Client: What is the target?

Consultant: It is a late embryogenesis abundant protein from Cytophagales, possibly just one domain of it.

Client: The target sequence is: MIKGRHIVYGAGALATLYGVSYFLKLSRFSQELETVTKASIHKVTLQGIELQVDVTLKNPSGGSVRVKQPFVKMIYNDNTLASSQMQNVDIEVPKFSEVIMEPIKINIGFMTLATKVPALLKEYRDKGQISLLVKTITTINDKLPYTKTDNITLGSGKKA

The starting minibinder is: SKEEKLEKALAAMRSALKRELKAIKAEIKNGNGHAHVHEEDDDGLEIHFDEDEEDENGSVLSAFSVFDRLMRAGFDAFEKVMNQ

Predicted starting complex, target first:
Amino acid sequence: MIKGRHIVYGAGALATLYGVSYFLKLSRFSQELETVTKASIHKVTLQGIELQVDVTLKNPSGGSVRVKQPFVKMIYNDNTLASSQMQNVDIEVPKFSEVIMEPIKINIGFMTLATKVPALLKEYRDKGQISLLVKTITTINDKLPYTKTDNITLGSGKKA
Amino acid sequence: SKEEKLEKALAAMRSALKRELKAIKAEIKNGNGHAHVHEEDDDGLEIHFDEDEEDENGSVLSAFSVFDRLMRAGFDAFEKVMNQ
């Protein structure tokens, strides 16, 4: 609120004020970007499941934001179960708007579930659901790293 | 050895999953599910779920019910071998 209030005449003071103002603007827009993440089962095979992750990018700020196609990891108890493919594609999110991303597909193998995370099997049998972390990793405006971790649940939602 | 037991458990799991997937395929073929079956061979069976509006009464297979059945069938078989 009080930042940028220092008005000083002179080339050096103006350059400093511009640099601070630019940095605050860049930081503010990245802090205001929000993601809403939903996951659902898209496909089931003998090898495992394919999850569809739907990400909505929300930009409540007054400046347009460019977001690199996010890289998404699924994590259980510090074990990465699966990840999306990295893509070098930019998504423009205009000011005061939302963009729904192309669905992200993530595959989790049954053999991975059985062998690497036996606690996940126990959780599923005990609760009828499993809780996973979804880590979304991207870059804002080609410069600002962005990482968000969300908790999602696979299962009925109606627990014992 | 533990490695041999694990191998046997995984084989049992795969067999149980295959059997349950085929049962689910039959239910989809006989019912009015919104899931789609794609099959290139016995090991290439795929069940695809599109969004639908009618999952509330259980007459239509949902992605969760399929997931639940596969998890129970496969992991019960796995654990049975591991507990021998």
């Amino acid at each position: 609120m009080i930042k940028g209030r220092h008005i000083v005449y002179g080339a050096g003071a103006l350059a400093t004020l511009y640099g601070v103002s630019y940095f605050l603007k860049l930081s503010r827009f990245s802090q205001e970007l929000e993601t809403v993440t939903k996951a659902s089962i898209h496909k089931v095979t003998l090898q495992g499941i394919e999850l569809q992750v739907d990400v909505t990018l929300k930009n409540p700020s007054g400046g347009s934001v460019r977001v690199k196609q996010p890289f998404v990891k699924m994590i259980y108890n510090d074990n990465t179960l699966a990840s999306s493919q990295m893509q070098n594609v930019d998504i423009e999110v205009p000011k005061f708007s939302e963009v729904i991303m192309e669905p992200i597909k993530i595959n989790i193998g049954f053999m991975t579930l059985a062998t690497k995370v036996p606690a996940l099997l126990k959780e599923y049998r005990d609760k009828g659901q499993i809780s996973l972390l979804v880590k979304t990793i991207t870059t804002i405006n080609d410069k600002l790293p962005y990482t968000k971790t969300d908790n999602i649940t696979l299962g009925s939602g109606k627990k014992a | 050895s533990k490695e041999e037991k694990l191998e046997k458990a995984l084989a049992a799991m795969r067999s149980a999953l295959k059997r349950e997937l085929k049962a689910i395929k039959a239910e989809i073929k006989n019912g009015n599910g919104h899931a789609h079956v794609h099959e290139e061979d016995d090991d290439g069976l795929e069940i695809h779920f599109d969004e639908d509006e009618e999952d509330e009464n259980g007459s239509v297979l949902s992605a969760f019910s399929v997931f639940d059945r596969l998890m129970r069938a496969g992991f019960d078989a796995f654990e049975k071998v591991m507990n021998q």

Where is the site?

Consultant: It spans the target's strand from Lys38 to Thr45, the adjoining loop at Leu46, a helical region from Phe110 to Arg125, and the tail. All structures and effects on binding here are a model's predictions, not measurements. Each variant is compared with the template, the best design so far.

Client: What is your verdict on Leu21Ser: a help, a hindrance, or neither?

Consultant: A hindrance, as predicted. Leu21, in the binder's first helix, rests against target Thr45 and Leu46. Serine only grazes Leu46, and is probably too short and polar to cover this patch.

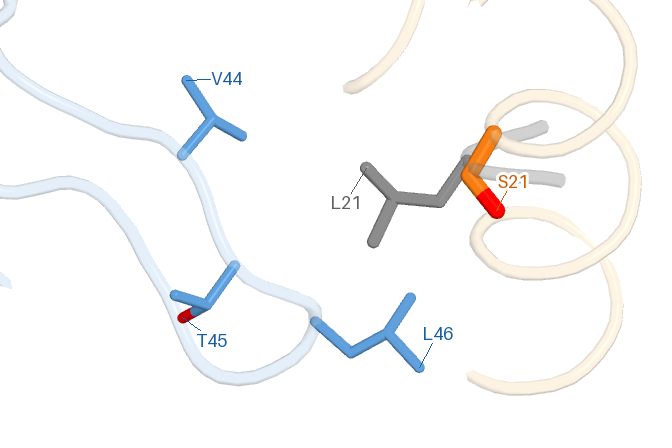
Leu21Ser beside target Val44, Thr45 and Leu46, with the old side chain gray, the new one orange and target residues blue. Each close-up shows one of several predicted models, with close polar atoms joined by dashes; the text goes by what most predictions agree on, which may be fewer bonds.

Client: True or false: Phe49His would cost the binder some binding.

Consultant: True, the model expects a loss. Phe49, on the binder's interface strand, makes a backbone hydrogen bond with target His42 and packs against His42 and Val44. Histidine instead meets Ser40 and bonds to the Ile41 backbone. Binder Leu45 also replaces Ile47 as the backbone partner of target Val44, suggesting that the strand pairing slips without the hydrophobic ring.

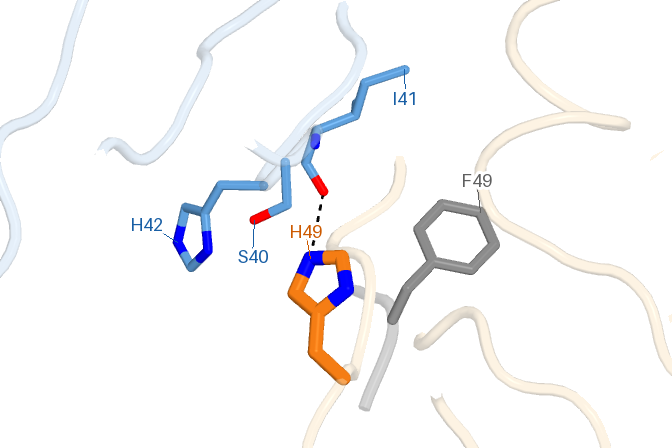
Phe49His near target Ser40, Ile41 and His42, with the old binder laid onto the new pose.

Client: Does Leu17Phe weaken or strengthen the association?

Consultant: It is predicted to weaken it. Either side chain reaches from the first helix to target Phe110, so the contacts do not explain the loss. The larger ring may simply fit less well.

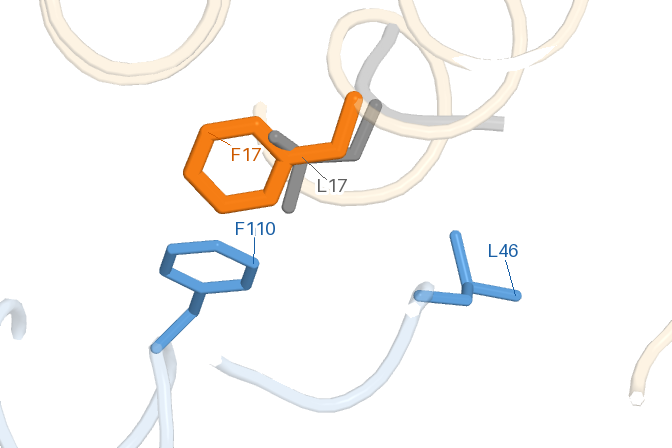
Leu17Phe with target Leu46 and Phe110.

Client: Is this binder improved by Leu70Met?

Consultant: It appears so in the model, and this variant becomes the template. Position 70, in the binder's second helix, touches target Val44 and Phe110 before and after. With the partners unchanged, I can only infer that flexible methionine settles better between these hydrophobic groups.

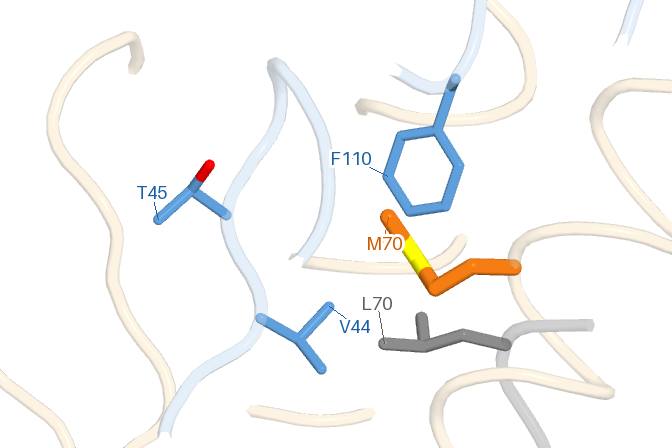
Leu70Met with target Val44, Thr45 and Phe110.

Client: How would you judge Phe49Gln?

Consultant: As a predicted hindrance. Glutamine hydrogen-bonds to target Ser40 but gives up the backbone bond to His42 and the packing on Val44. Binder Glu46 also loses its salt bridge to target Lys43, which binder Glu40 takes over. As with histidine, a more polar residue seems unable to hold the strand in place.

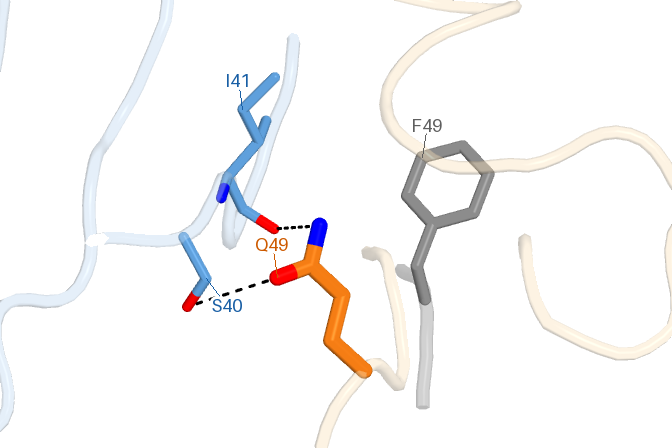
Phe49Gln near target Ser40 and Ile41, with the old binder laid onto the new pose.

Client: True or false: Met70Gly would sacrifice binding.

Consultant: True, and the computed loss is large. Methionine spans target Val44 and Phe110, whereas glycine makes no lasting contact. It probably leaves a cavity and may loosen the helix too.

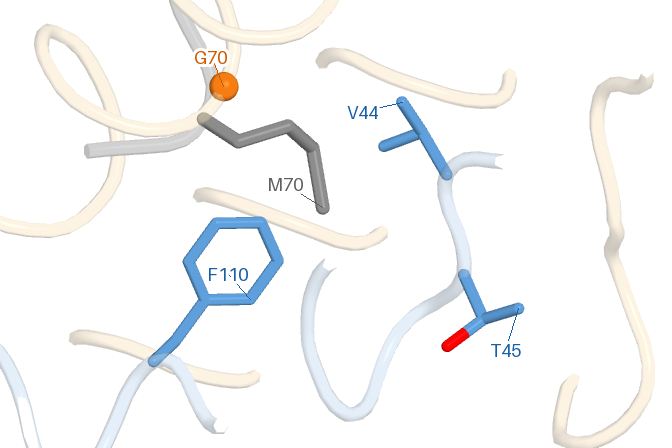
Met70Gly with target Val44, Thr45 and Phe110.

Client: Is the association stronger or weaker with His48Phe?

Consultant: Neither, by the prediction, so histidine stays. This binder strand residue lies against target Lys43. Phenylalanine keeps that contact and adds His42, with no evident benefit.

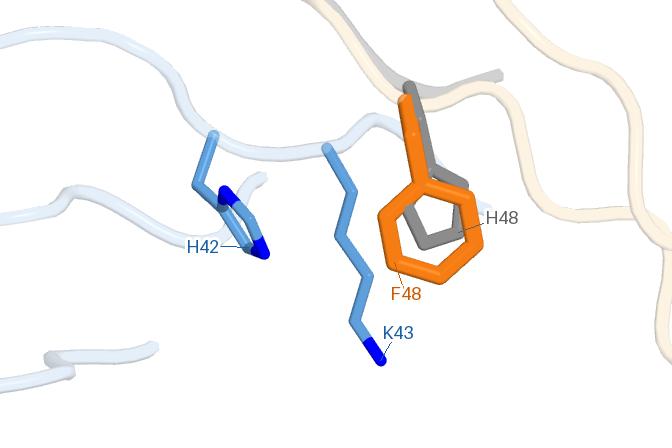
His48Phe with target His42 and Lys43.

Client: Does Met71Glu improve the binder?

Consultant: It appears not; modelled binding worsens. Met71, in the second helix, packs against target Phe110 and Leu113. Glutamate touches Leu121 instead, and binder Phe75 loses target Leu113. A charge is probably costly among these nonpolar side chains.

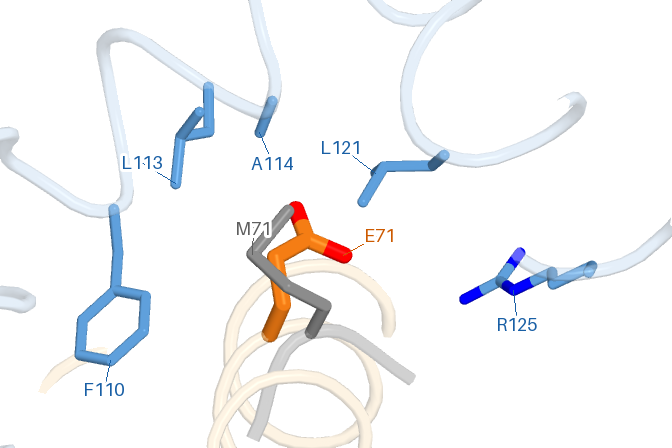
Met71Glu with target Phe110, Leu113, Ala114, Leu121 and Arg125.

Client: Is Gly33Tyr a help, a hindrance, or neither?

Consultant: A predicted help, and it joins Met70 in the template. Neither residue has a lasting target contact from this binder loop. Elsewhere, binder Glu51 gains a hydrogen bond to target Ser40, and binder Phe67 reaches target Leu154 and Gly155. The effect is presumably indirect, perhaps through the loop's shape.

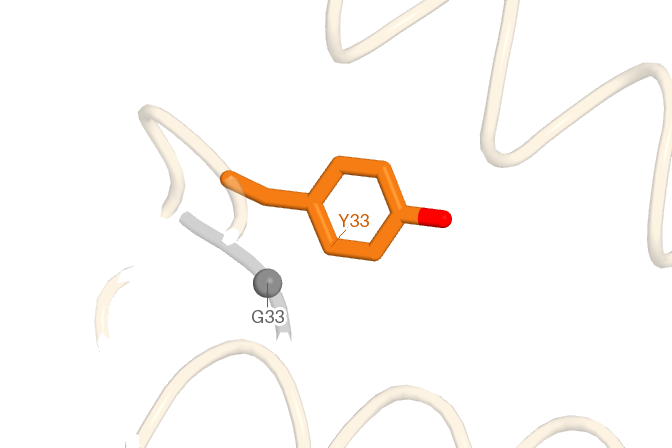
Gly33Tyr, with no target residue close enough to be drawn.

Client: True or false: Leu6Glu+Leu45Ile+Phe64His would cost binding.

Consultant: False; predicted binding is about the same, and the template stands. Binder position 6, in the first helix, still only brushes target Thr115, and strand position 45 still skims target Val44 to Leu46. In the second helix, Phe64 packs on target Ile41 and Leu154 to Ser156. Histidine keeps Leu154 and Gly155 and adds a hydrogen bond to the Gly155 backbone, while binder Glu51 loses its bond to target Ser40. Gains and losses may cancel.

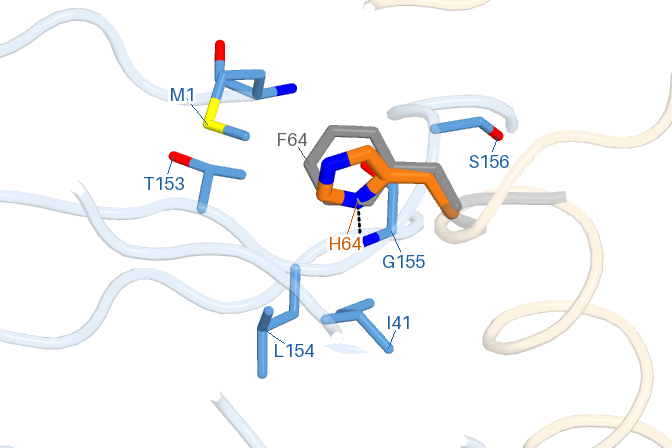
Phe64His with target Ile41, Leu154, Gly155 and Ser156.

Client: Does Leu6Glu+Asp50Glu+Phe64His weaken or strengthen the association?

Consultant: It weakens it in the model. Binder Glu6 again brushes target Thr115, and loop position 50 has no lasting contact with either side chain. Binder His64 bonds to and packs on target Gly155, but now misses Leu154 as well as Ile41 and Ser156. That thinner packing may matter, though no single replacement can be blamed.

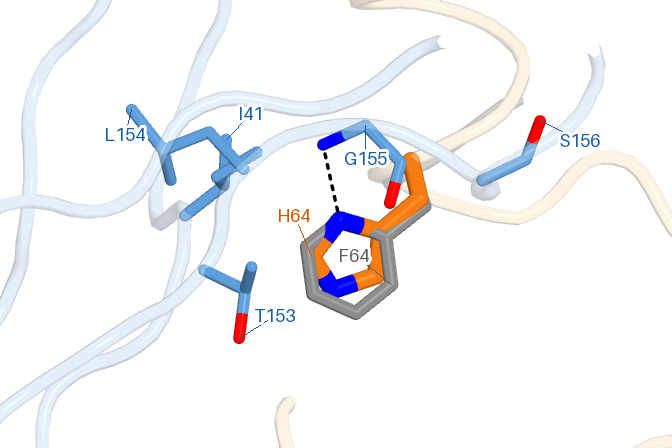
Phe64His with target Ile41 and Thr153 to Ser156.

Client: Is the binder improved by Arg14Trp+Lys18Met+Arg72Leu?

Consultant: It appears not; predicted binding worsens greatly. In the first helix, Trp14 touches target Leu46 as arginine does, and Met18 packs on it where lysine only grazes it. In the second, Arg72 contacts target Tyr124 and Ala160 and hydrogen-bonds to the Lys158 backbone. Leucine keeps only Tyr124, and binder Phe64 loses target Ser156. A looser hold on the tail is plausible, but the three effects cannot be separated.

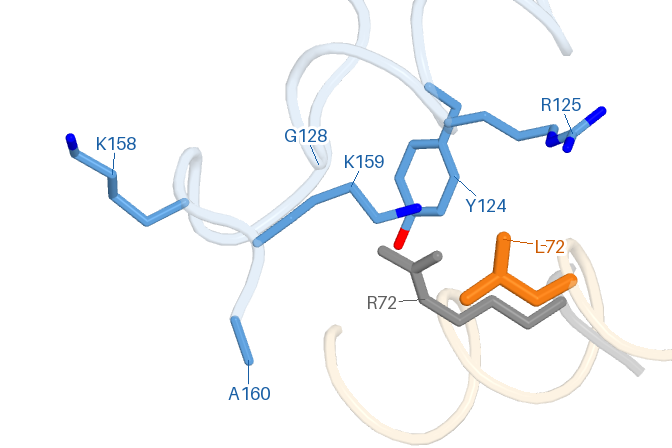
Arg72Leu with target Tyr124, Lys158 and Ala160.

Client: And your verdict on Leu6Glu+Glu27Ala+Phe64His?

Consultant: A help, by the prediction, and all three enter the template. Binder Glu6 now packs against target Thr115, which leucine only brushes. Binder His64 trades target Ile41 and Ser156 for the Gly155 backbone bond, keeping its packing on Leu154 and Gly155. Position 27, in the first helix, has no lasting target contact either way. Glu27Ala sets this variant apart from the similar ones, but it is never tried alone, so the credit belongs to the combination.

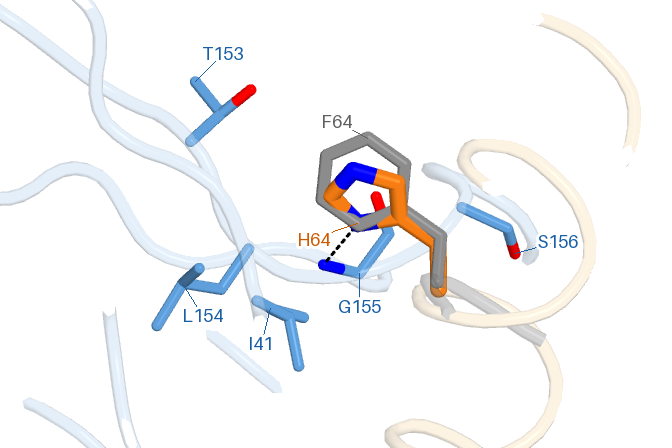
Phe64His beside target Ile41, Leu154, Gly155 and Ser156.

Client: True or false: His48Ile would give up some binding.

Consultant: False; modelled binding is retained, with no gain to carry forward. Isoleucine lies against target Lys43 as histidine does, although binder Phe49 loses its own contact with that lysine. Position 48 seems tolerant of different shapes.

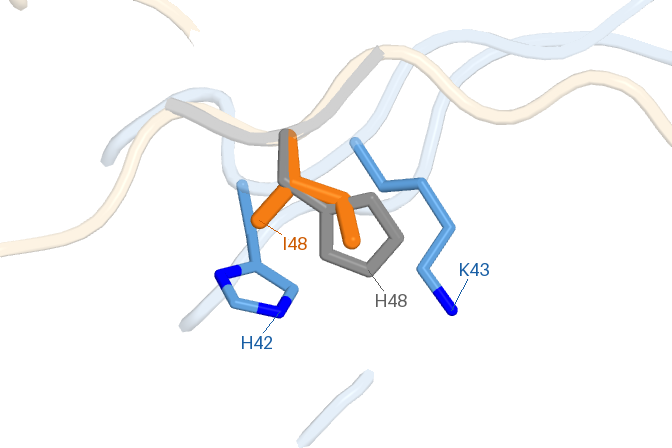
His48Ile with target His42 and Lys43.

Client: Does Leu17Ile+Glu46Leu+Glu56Ala strengthen the association or weaken it?

Consultant: It is expected to weaken it greatly. Binder Ile17 still meets target Phe110. On the binder strand, Leu46 keeps glutamate's packing on target Lys43 and Thr45 but cannot form its salt bridge to Lys43. In the second helix, Ala56 gives up the salt bridge to target Lys38. Leaving these lysines without those partners probably hurts, though the changed shape at 17 could contribute.

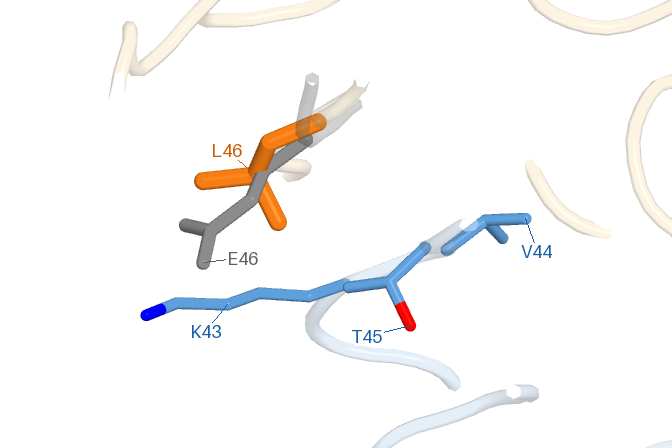
Glu46Leu with target Lys43, Val44 and Thr45.

Client: Does Glu6Ser+Leu45Tyr+Asp68Phe make a better binder?

Consultant: It appears not; computed binding falls sharply. Binder Ser6 loses target Thr115, as does binder Leu10, while Tyr45 skims the target much as leucine does. Asp68, in the second helix, hydrogen-bonds to target Tyr124 and Ser156, including the latter's backbone. Phenylalanine swaps those bonds for packing on Tyr124 and Ile130. The salt bridge from binder Glu56 to target Lys38 also goes. The added packing seems a poor exchange, though the blame cannot be divided.

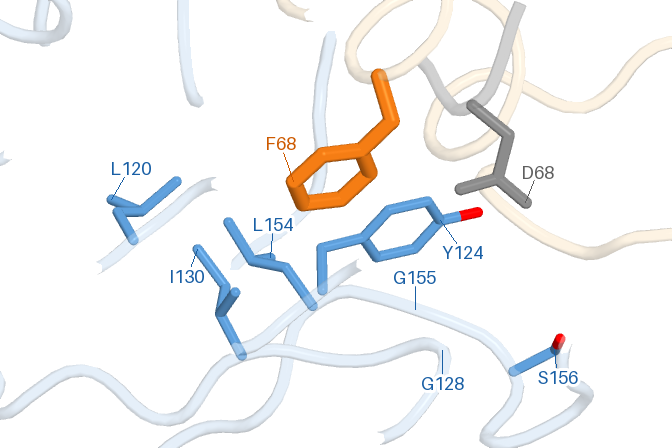
Asp68Phe with target Tyr124, Ile130 and Ser156.

Client: Would you call Lys18Val a help, a hindrance, or neither?

Consultant: A large predicted hindrance. Valine packs on target Leu46, which lysine only grazes, but binder Leu10 loses target Thr115 and binder Glu56 loses target Lys38. The local contact does not explain this. Valine, which suits helices poorly, may disturb the first helix.

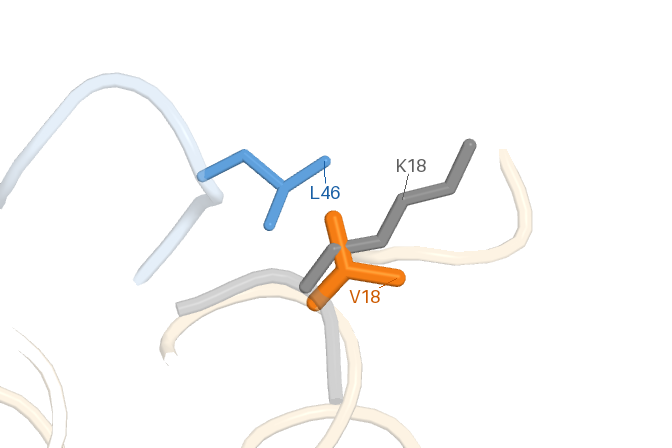
Lys18Val with target Leu46.

Client: True or false: Leu45His+Met70Gln+Glu79Pro would cost binding.

Consultant: True, with a large loss predicted. Binder His45 gains packing and a backbone bond with target Leu46. However, polar Gln70 keeps only target Phe110, losing Val44, and Pro79 gives up glutamate's packing on target Leu121 and salt bridge to Arg125. Binder Glu56 loses target Lys38 too. Proline may also distort the second helix, but no cause is isolated.

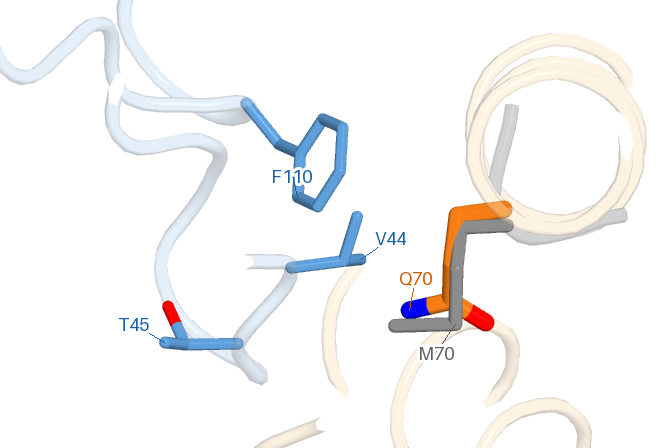
Met70Gln with target Val44, Thr45 and Phe110.

Client: Which design comes out best overall?

Consultant: The one carrying Leu6Glu+Glu27Ala+Gly33Tyr+Phe64His+Leu70Met. It is predicted to bind far better than the starting design, with a confidently modelled interface.

Its sequence is: SKEEKEEKALAAMRSALKRELKAIKAAIKNGNYHAHVHEEDDDGLEIHFDEDEEDENGSVLSAHSVFDRMMRAGFDAFEKVMNQ

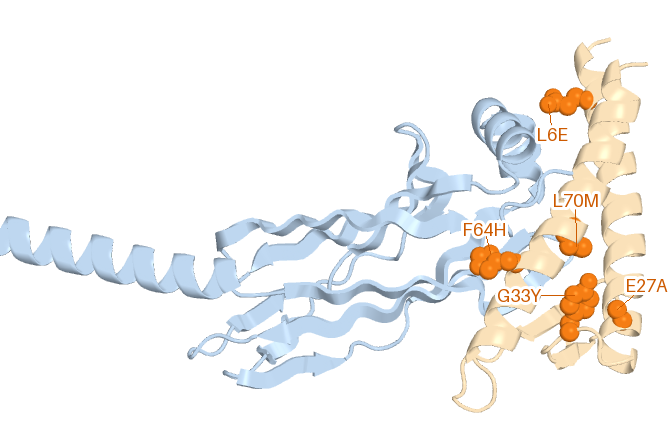
The whole final complex, with the target pale blue, the binder pale orange and side chains that differ from the start as orange spheres.

Client: So what does this target want from a binder?

Consultant: The predictions favor a paired strand beside a hydrophobic core. Binder Ile47 and Phe49 make backbone bonds with target Val44 and His42, and phenylalanine does better at 49 than histidine or glutamine. Around target Val44, Leu46 and Phe110, the favored binder residues are leucine at 17 and 21 and methionine at 70 and 71. Binder Leu10, Met13, Phe67 and Phe75 extend that nonpolar surface, though they are untested.

At the rim, the favored design keeps polar partners: binder Glu46 for target Lys43, Glu51 and Glu56 for Lys38, Asp76 and Glu79 for Arg125, and His64, Asp68 and Arg72 for hydrogen bonds to the tail. Any evidence for these comes from combined replacements. Position 48 is permissive, and loop position 33 prefers tyrosine to glycine despite lying away from the target.

The predictions argue against cavities or charges in the core, extra bulk at 17, valine at 18, and trading the rim's polar bonds for hydrophobic contact.